Side-chain changes in a minibinder for a Treponema DUF261 family protein

The starting design is a 66-residue minibinder that sits against a DUF261 family protein from Treponema, using a long loop and parts of four helices. All structures and binding outcomes here are computational predictions, and none has been measured.

Target sequence: MKKIQDLTAEYAKKVPAEFAENLCLFFCYNYCKGKVFKDAKEAFDEAEKARLKGYLGDDGYVLNAEAVLKEGNAYRWSVTKEKITSIEKIEKLTPVCFEHNGYAHWVVVENGKIVFNSLENSVCVKYGKPTSSRVIRQLDL

Starting binder sequence: QVTLEDLFTQGGDANADWADGEGEELSRRPMPKEKAERFALMASHPRYARFVSPPTLERARRALAQ

Co-folded model of the target and the binder:
Amino acid sequence: MKKIQDLTAEYAKKVPAEFAENLCLFFCYNYCKGKVFKDAKEAFDEAEKARLKGYLGDDGYVLNAEAVLKEGNAYRWSVTKEKITSIEKIEKLTPVCFEHNGYAHWVVVENGKIVFNSLENSVCVKYGKPTSSRVIRQLDL
Amino acid sequence: QVTLEDLFTQGGDANADWADGEGEELSRRPMPKEKAERFALMASHPRYARFVSPPTLERARRALAQ
């Protein structure tokens, strides 16, 4: 029986890297709505469904943030783009983009601290600075 | 030129100009050349063509024609 490491490597070979490795914002939105993936296969299968529905591009970028948030619940969602220079004042779960040397990576910030990162090591987070956020509002039913 | 092996390797975090998608429809942005080469290679390969929608391929070809 293959172990989780073997399954992850096999799965990555079946899915082009352009899609599979650009999912950081998709993962941030799922974190913010409280989604817990049981394994890497479930996470990528949900991303592929979102791509096929047009919520993600073929490159994994989020085209419809409200639809990604809506999937799997009854709530309505609103997302607002904001430019930022620091994370200190961010209180509620908020996706934040860090940029470094022409590269970007999204993480989730809560109470001024990074609470979710889909990568173990990101040069954007380590050496970069915050540049943008996506303010999420969960609307009443 | 992008090779088949390049479809399974990644240089880290996303391109900042592309990821900045602020207020603009991403389908209208110029695609970075390396990304366009990857999509064109995928579209020409029987195993990977299904991961490239017609709009994505059009954007890739437009970027490569520059």

In the binder's long loop, A14 and A16 form backbone hydrogen bonds with target A104 and G102, while W18 rests on target Y61. Binder K35 forms salt bridges with target E18 and D59, and binder S53 and T56 hydrogen-bond to target D58. Binder M42 and F51 cover target P16.

Each candidate mutates the running best, initially this design. Residues belong to the binder unless marked as the target's.

1. With N15V, A16M and S53H, does the binder become less sticky toward the target? Yes, it is predicted to be far less sticky, so the starting design stays. Among these loop residues, N15 only grazes the target, A16 fits against target E99, G102 and Y103, and S53 hydrogen-bonds to target D58. The candidate cannot be placed reliably. Losing the serine hydroxyl may matter, but the three effects cannot be separated.

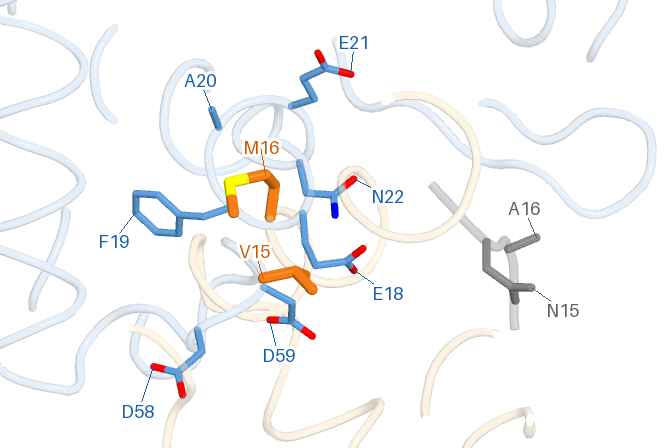
A16M and N15V are overlaid on the earlier pose, with old side chains gray, new ones orange, and target residues including E18, E21 and D59 blue. Dashes in these pictures mark polar contacts in a single prediction; the text goes by what most predictions agree on, which may be fewer bonds.

2. Do E22W, F39Y and S53R reduce how well the binder holds on? Yes, the predicted hold is reduced, and they are dropped. Loop residue E22 brushes target R134, F39 in helix 3 lies against target E18, D58 and D59, and S53 bonds to target D58. No dependable pose emerges. Arginine might seem to suit an acidic partner, but it may be too long to replace serine here.

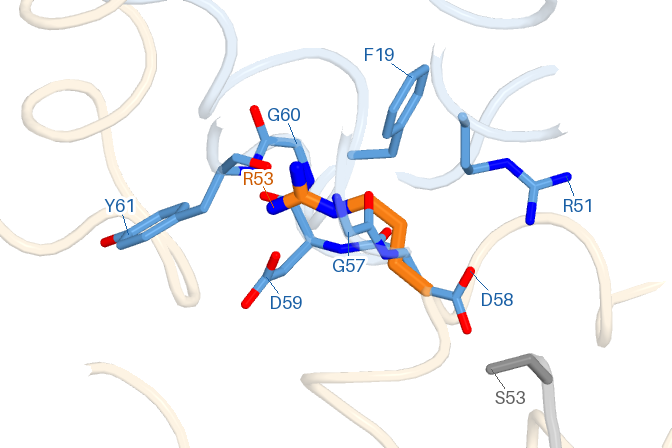
S53R is overlaid on the earlier pose near target R51, D58 and D59.

3. Does V52M tend to improve or spoil binding? It tends to spoil predicted binding, so valine stays. This loop residue makes only glancing contact with target D58, and the candidate's position is uncertain, so the contacts do not explain the loss.

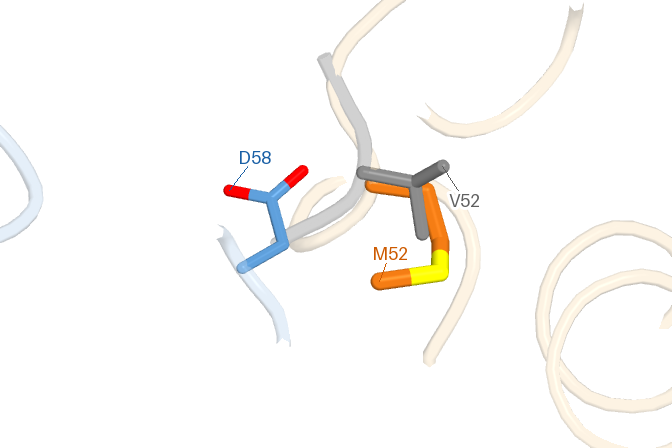
V52M is shown with target D58.

4. Should Q10F with S27L be a priority when choosing binders to make? Yes, predicted binding rises, and this becomes the running best. In the long loop, F10 lies against target E21, as glutamine did. In helix 2, L27 reaches target L63, where serine had no steady contact. Both add nonpolar surface that could be buried on binding, though neither is tested alone.

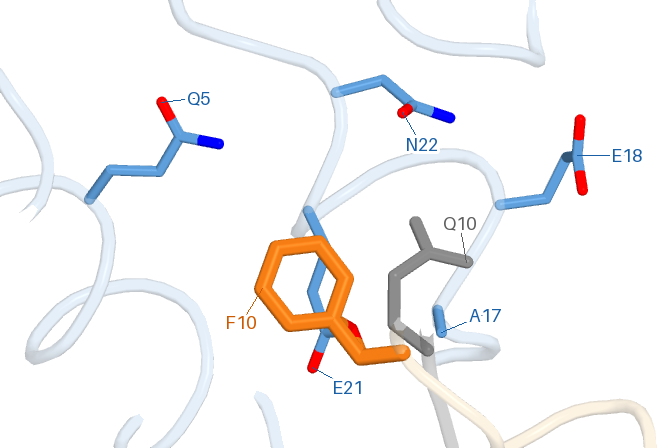
Q10F is shown with target A17, E18 and E21.

5. Does the candidate with K35Y, V52R and S53N bind less well than the running best? Yes, far less well in the prediction, and it is set aside. K35 in helix 3 pairs with target E18 and D59, while loop residues V52 and S53 sit by target D58. With no reliable new pose, the cause is uncertain, but tyrosine cannot make lysine's salt bridges, and asparagine may not reproduce serine's hydrogen bond.

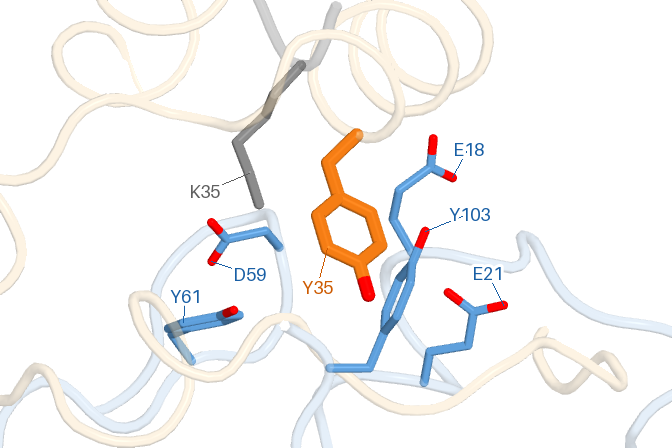
K35Y is shown with target E18, D59 and Y61.

6. Briefly, what do N15L and L27N do to binding? They have about no predicted effect and are not kept. Loop residue 15 retains its backbone hydrogen bond to target Y61 and, as leucine, adds packing against target Y103. N27 in helix 2 nearly loses touch with target L63. Elsewhere, W18 gains a hydrogen bond to target D59 and A19 loses one to target W106, so gains and losses may cancel.

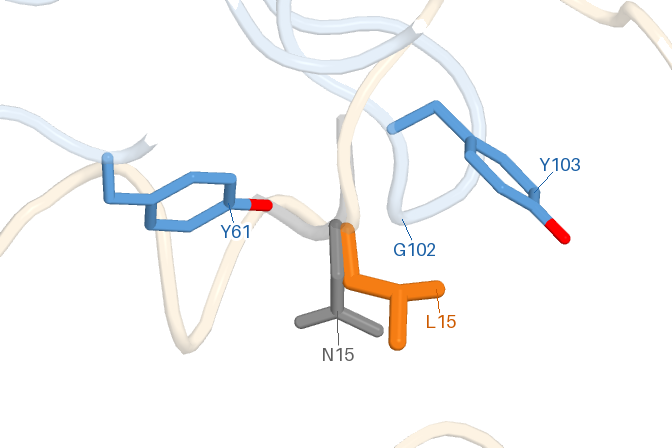
N15L is shown with target Y61, G102 and Y103.

7. With G12N, A16E and G23L, does the binder become less sticky? Yes, much less by computation, and the running best stands. Within the long loop, G12 skims target L119, A16 lies against target E99, and G23 makes backbone hydrogen bonds with target V62 and L63. The new arrangement is unresolved. Glutamate may repel target E99, and replacing the glycines may restrict bends the loop needs.

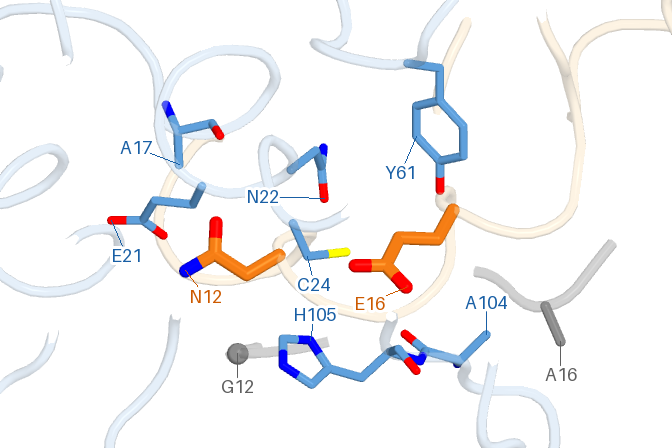
A16E and G12N are overlaid on the earlier pose near target E21, Y61 and A104.

8. Do F8L and N15F loosen the binder's hold? Yes, the modelled hold is greatly reduced, and neither is kept. F8 in helix 1 rests on target V15 and P16, and the backbone of loop residue N15 bonds to target Y61. The candidate has no trustworthy pose. Leucine may cover the nonpolar patch less fully, or a rigid ring may not fit at position 15, where leucine is tolerated.

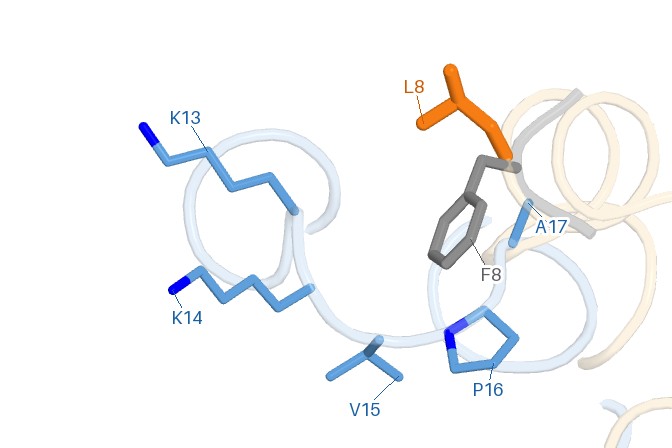
F8L is overlaid on the earlier pose near target K14, V15 and P16.

9. Do W18D, F39L and P54A tend to improve or spoil binding? They spoil predicted binding badly and are dropped. Loop residue W18 leans on target Y61, F39 in helix 3 covers target E18, D58 and D59, and P54 in helix 4 has no consistent partner. The new contacts cannot be assigned, but removing two aromatic side chains plausibly costs packing.

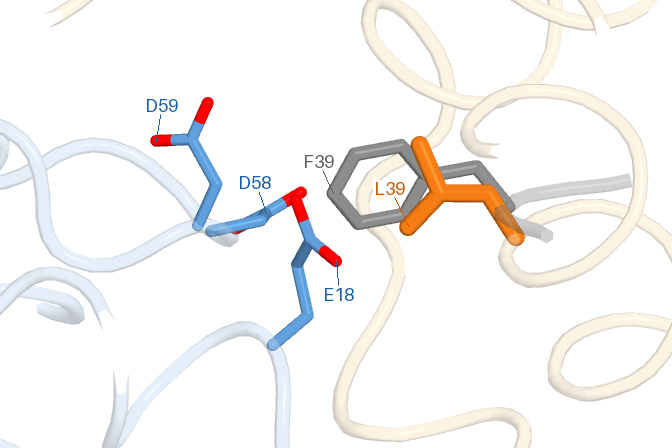
F39L is shown with target E18, D58 and D59.

10. Should K35H be a priority? No, predicted binding falls sharply, so lysine stays. From helix 3, K35 bridges to target E18 and D59, and with histidine the binder finds no convincing placement. Histidine is shorter and mostly uncharged at neutral pH. This single mutation, consistent with the candidate containing K35Y, suggests that the acidic pair needs a long, positive partner.

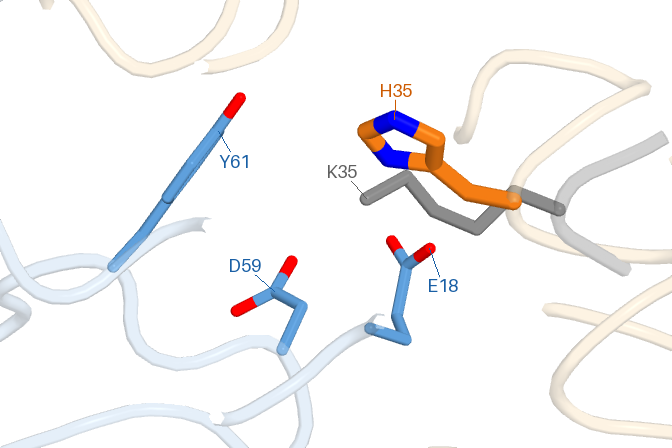
K35H is shown with target E18, D59 and Y61.

11. Does the V52K candidate bind less well than the running best? Yes, it is predicted to bind far less well and is set aside. V52 only brushes target D58, and offering that acid a lysine yields no reliable pose. Since methionine also fares worse, compact, branched valine may help shape this loop, although the contacts do not establish that.

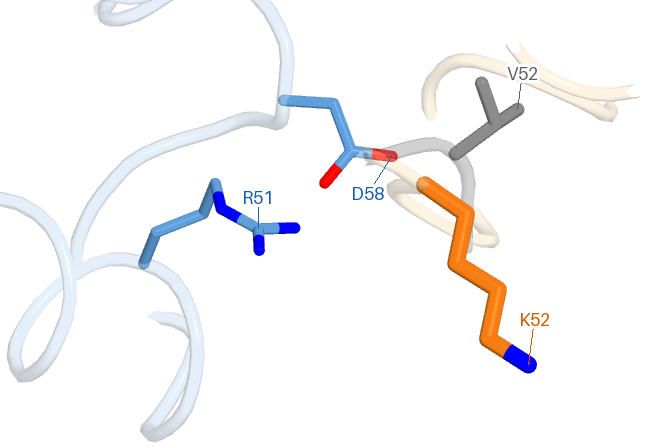
V52K is overlaid on the earlier pose near target R51 and D58.

12. In short, how does A16F affect binding? Predicted binding is about the same, and alanine stays. This loop position gives up its packing around target Y103 and its backbone bond to target G102, and now just grazes target N22. D13, A14 and D20 also lose contacts with target C124, A104 and S132, respectively. The loop appears to shift, and the contacts do not explain why this costs so little.

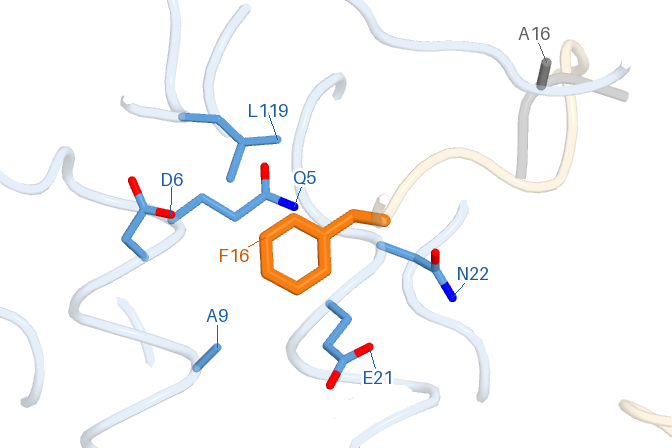
A16F is shown near target E21 and N22, with the old binder overlaid on the new pose.

13. With G11K, D13G and R50Q, does the binder become less sticky? No, it is predicted to be far stickier and becomes the running best. All three sit in loops. Where G11 had no steady partner, K11 makes a salt bridge with target E18, a backbone bond to target E21 and packing contact with target Y103. Position 13 trades target S122 and C124 for a backbone bond to target E21. Q50 gives up a salt bridge with target E48, but replaces a like-charge encounter with target R51 with a backbone bond. F10 also gains contact with target A17, and G21 with target R134. Better charge matching and a more pliable loop may both contribute.

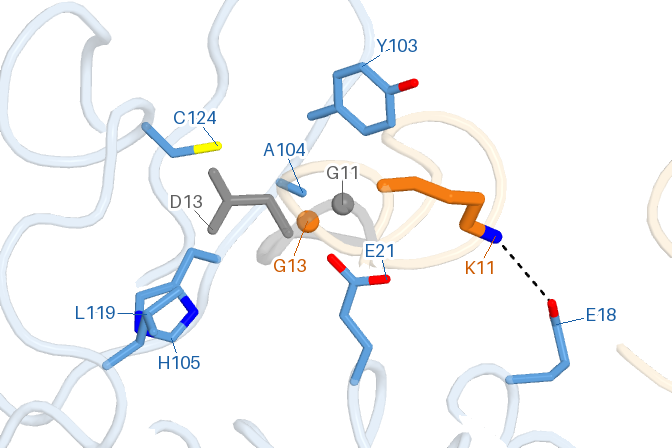
D13G and G11K are shown with target E18, E21 and Y103.

14. Does G21L reduce the binder's hold? No, the predicted hold becomes firmer, and the mutation joins the running best. This loop position loses its backbone bond to target R134 and now only brushes it. However, E22 shifts its packing from target K81 to target R134 and gains a hydrogen bond to target Y29. K11 exchanges packing against target Y103 for a backbone bond. The benefit therefore seems indirect, through a resettled loop.

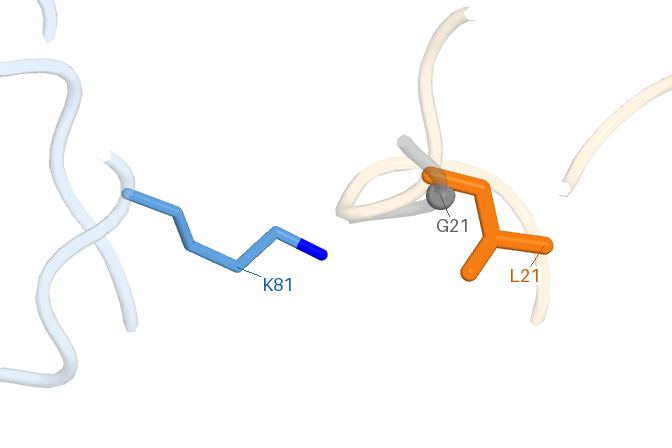
G21L is shown with target K81.

15. Do A14L, A19P and R38Y tend to improve or spoil binding? They greatly spoil predicted binding and are not kept. In the long loop, A14 and A19 make backbone bonds to target A104 and W106, whereas their replacements lie against target E18 and E99. Position 38 in helix 3 loses its faint contact with target E18, and F8 leaves target V15 and P16. Leucine's bulk or proline's constrained backbone may push the binder out of register.

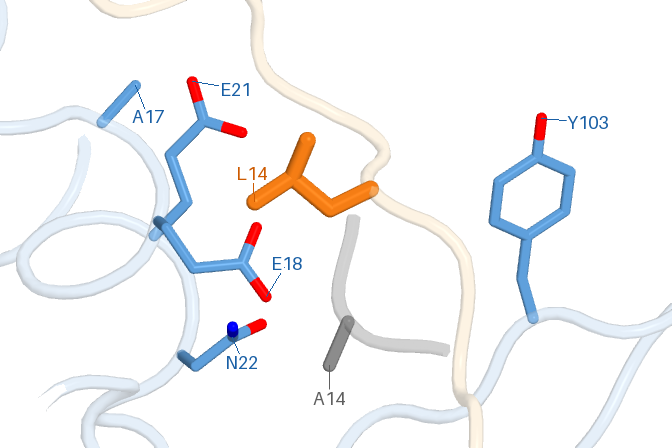
A14L is shown near target E18, E21 and Y103, with the old binder overlaid on the new pose.

16. Should the candidate with E22D, L26A and M42L be a priority? No, expected binding falls, and the running best stands. In the loop, D22 forms salt bridges with target K81 and R134, but lacks glutamate's packing and its hydrogen bond to target Y29. A26 in helix 2 no longer reaches target Y61 and L63, while L42 in helix 3 still covers target P16. Shortening the side chains at 22 and 26 is a plausible cause.

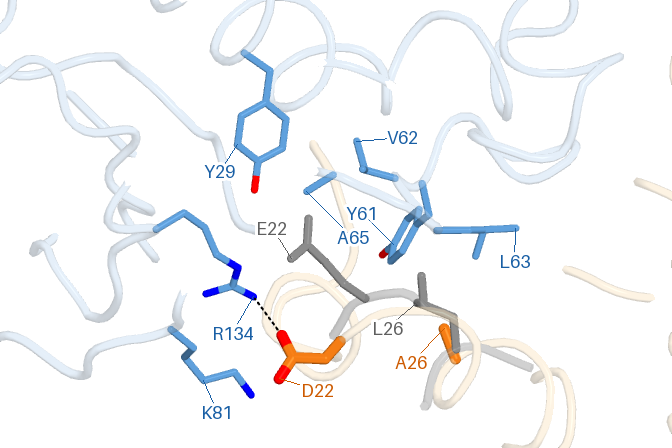
E22D and L26A are shown with target Y29, Y61, L63 and R134.

17. Does the candidate with E22M, Q50R and S53T bind less well than the running best? Yes, far less well by computation, so it is dropped. These loop positions engage target Y29 and R134, target R51, and target D58, respectively. No dependable pose remains. Methionine cannot keep glutamate's salt bridge, arginine may again repel target R51, and threonine's extra methyl may crowd target D58.

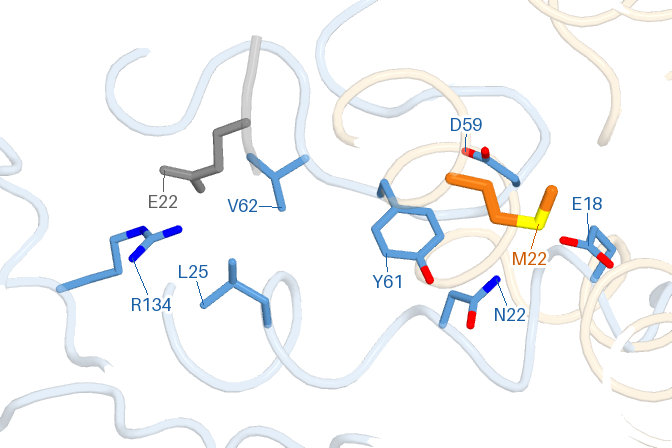
E22M is overlaid on the earlier pose near target L25, V62 and R134.

18. Briefly, what do G13Q and L26M do to binding? They strongly impair predicted binding, and neither is kept. M26 in helix 2 retains leucine's contacts with target Y61 and L63. Loop residue 13 leaves target E21 for target Y103, L119 and S122, while F10, K11 and E22 lose interactions with target A17, Y103 and Y29, respectively. This points toward a displaced loop, though G13Q is not tested alone.

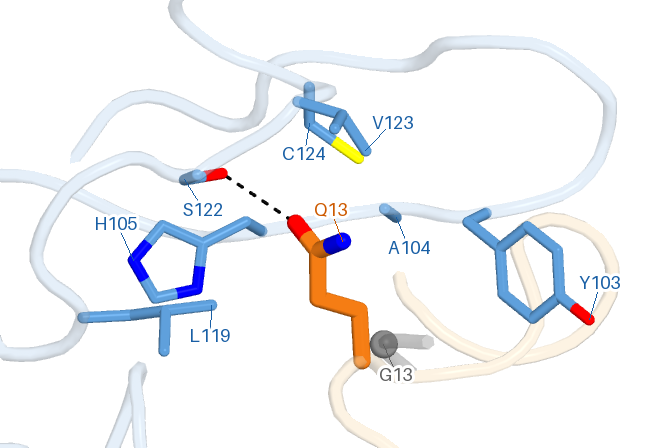
G13Q is shown with target Y103, L119 and S122.

19. With A19I, F39L and F51L, does the binder become less sticky? Yes, far less in the prediction, and the running best is unchanged. The loop backbone at A19 bonds to target W106, F39 in helix 3 covers target E18, D58 and D59, and loop residue F51 rests on target P16. The candidate cannot be positioned with confidence. Isoleucine may crowd the loop, while the leucines may leave gaps that the rings filled.

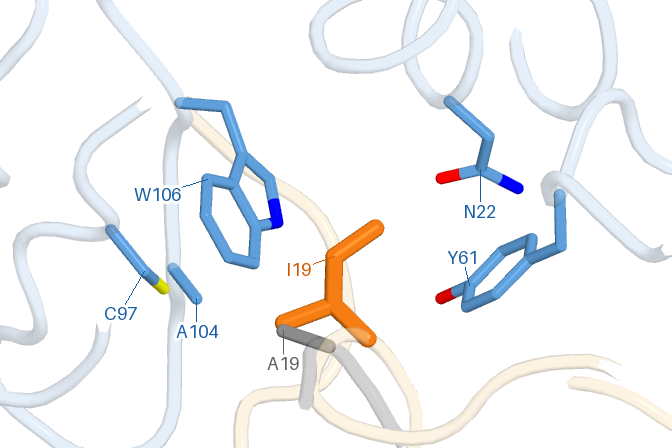
A19I is shown with target Y61, A104 and W106.

The best design overall is candidate 14, which carries Q10F, G11K, D13G, G21L, S27L and R50Q. It is predicted to bind far better than the starting design, and its interface is modelled with confidence.

Final binder sequence: QVTLEDLFTFKGGANADWADLEGEELLRRPMPKEKAERFALMASHPRYAQFVSPPTLERARRALAQ

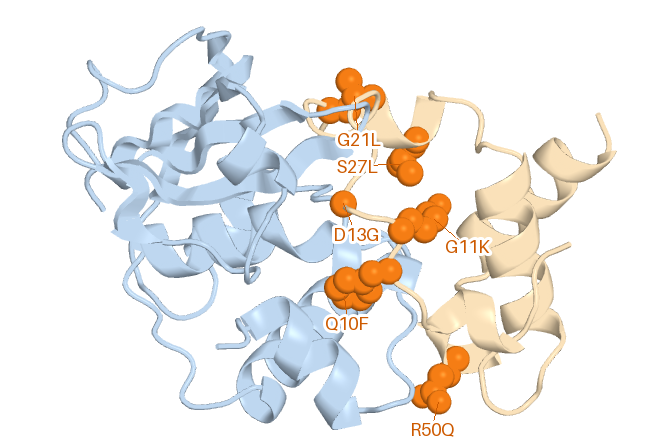
The final complex has the target in pale blue and the binder in pale orange, with side chains that differ from the start as orange spheres.

Against this target, the predictions favor matched charges. Binder K11 and K35 meet target E18, with K35 also reaching target D59, while binder D20, E22 and E25 face the basic patch of target K81, K83 and R134. Small hydroxyl side chains at 53 and 56 suit target D58, and neutral Q50 suits target R51. The evidence is most direct for K35, as the others rest on grouped mutations or modelled contacts alone.

They also favor nonpolar cover: binder F8, M42 and F51 around target P16, binder F10 against target A17, and binder W18, L26 and L27 over target Y61 and L63. Binder F39 lays its ring against target E18, D58 and D59. The long loop relies heavily on backbone hydrogen bonds and fares best with glycine at 12, 13 and 23, alanine at 14 and 19, and leucine at 21. Positions 15 and 16 tolerate some change.

The predictions argue against removing the positive charge at 35, replacing V52 with a long side chain and, less directly, trimming the aromatic residues, shortening E22 and L26, replacing S53, or adding bulk at those small loop positions.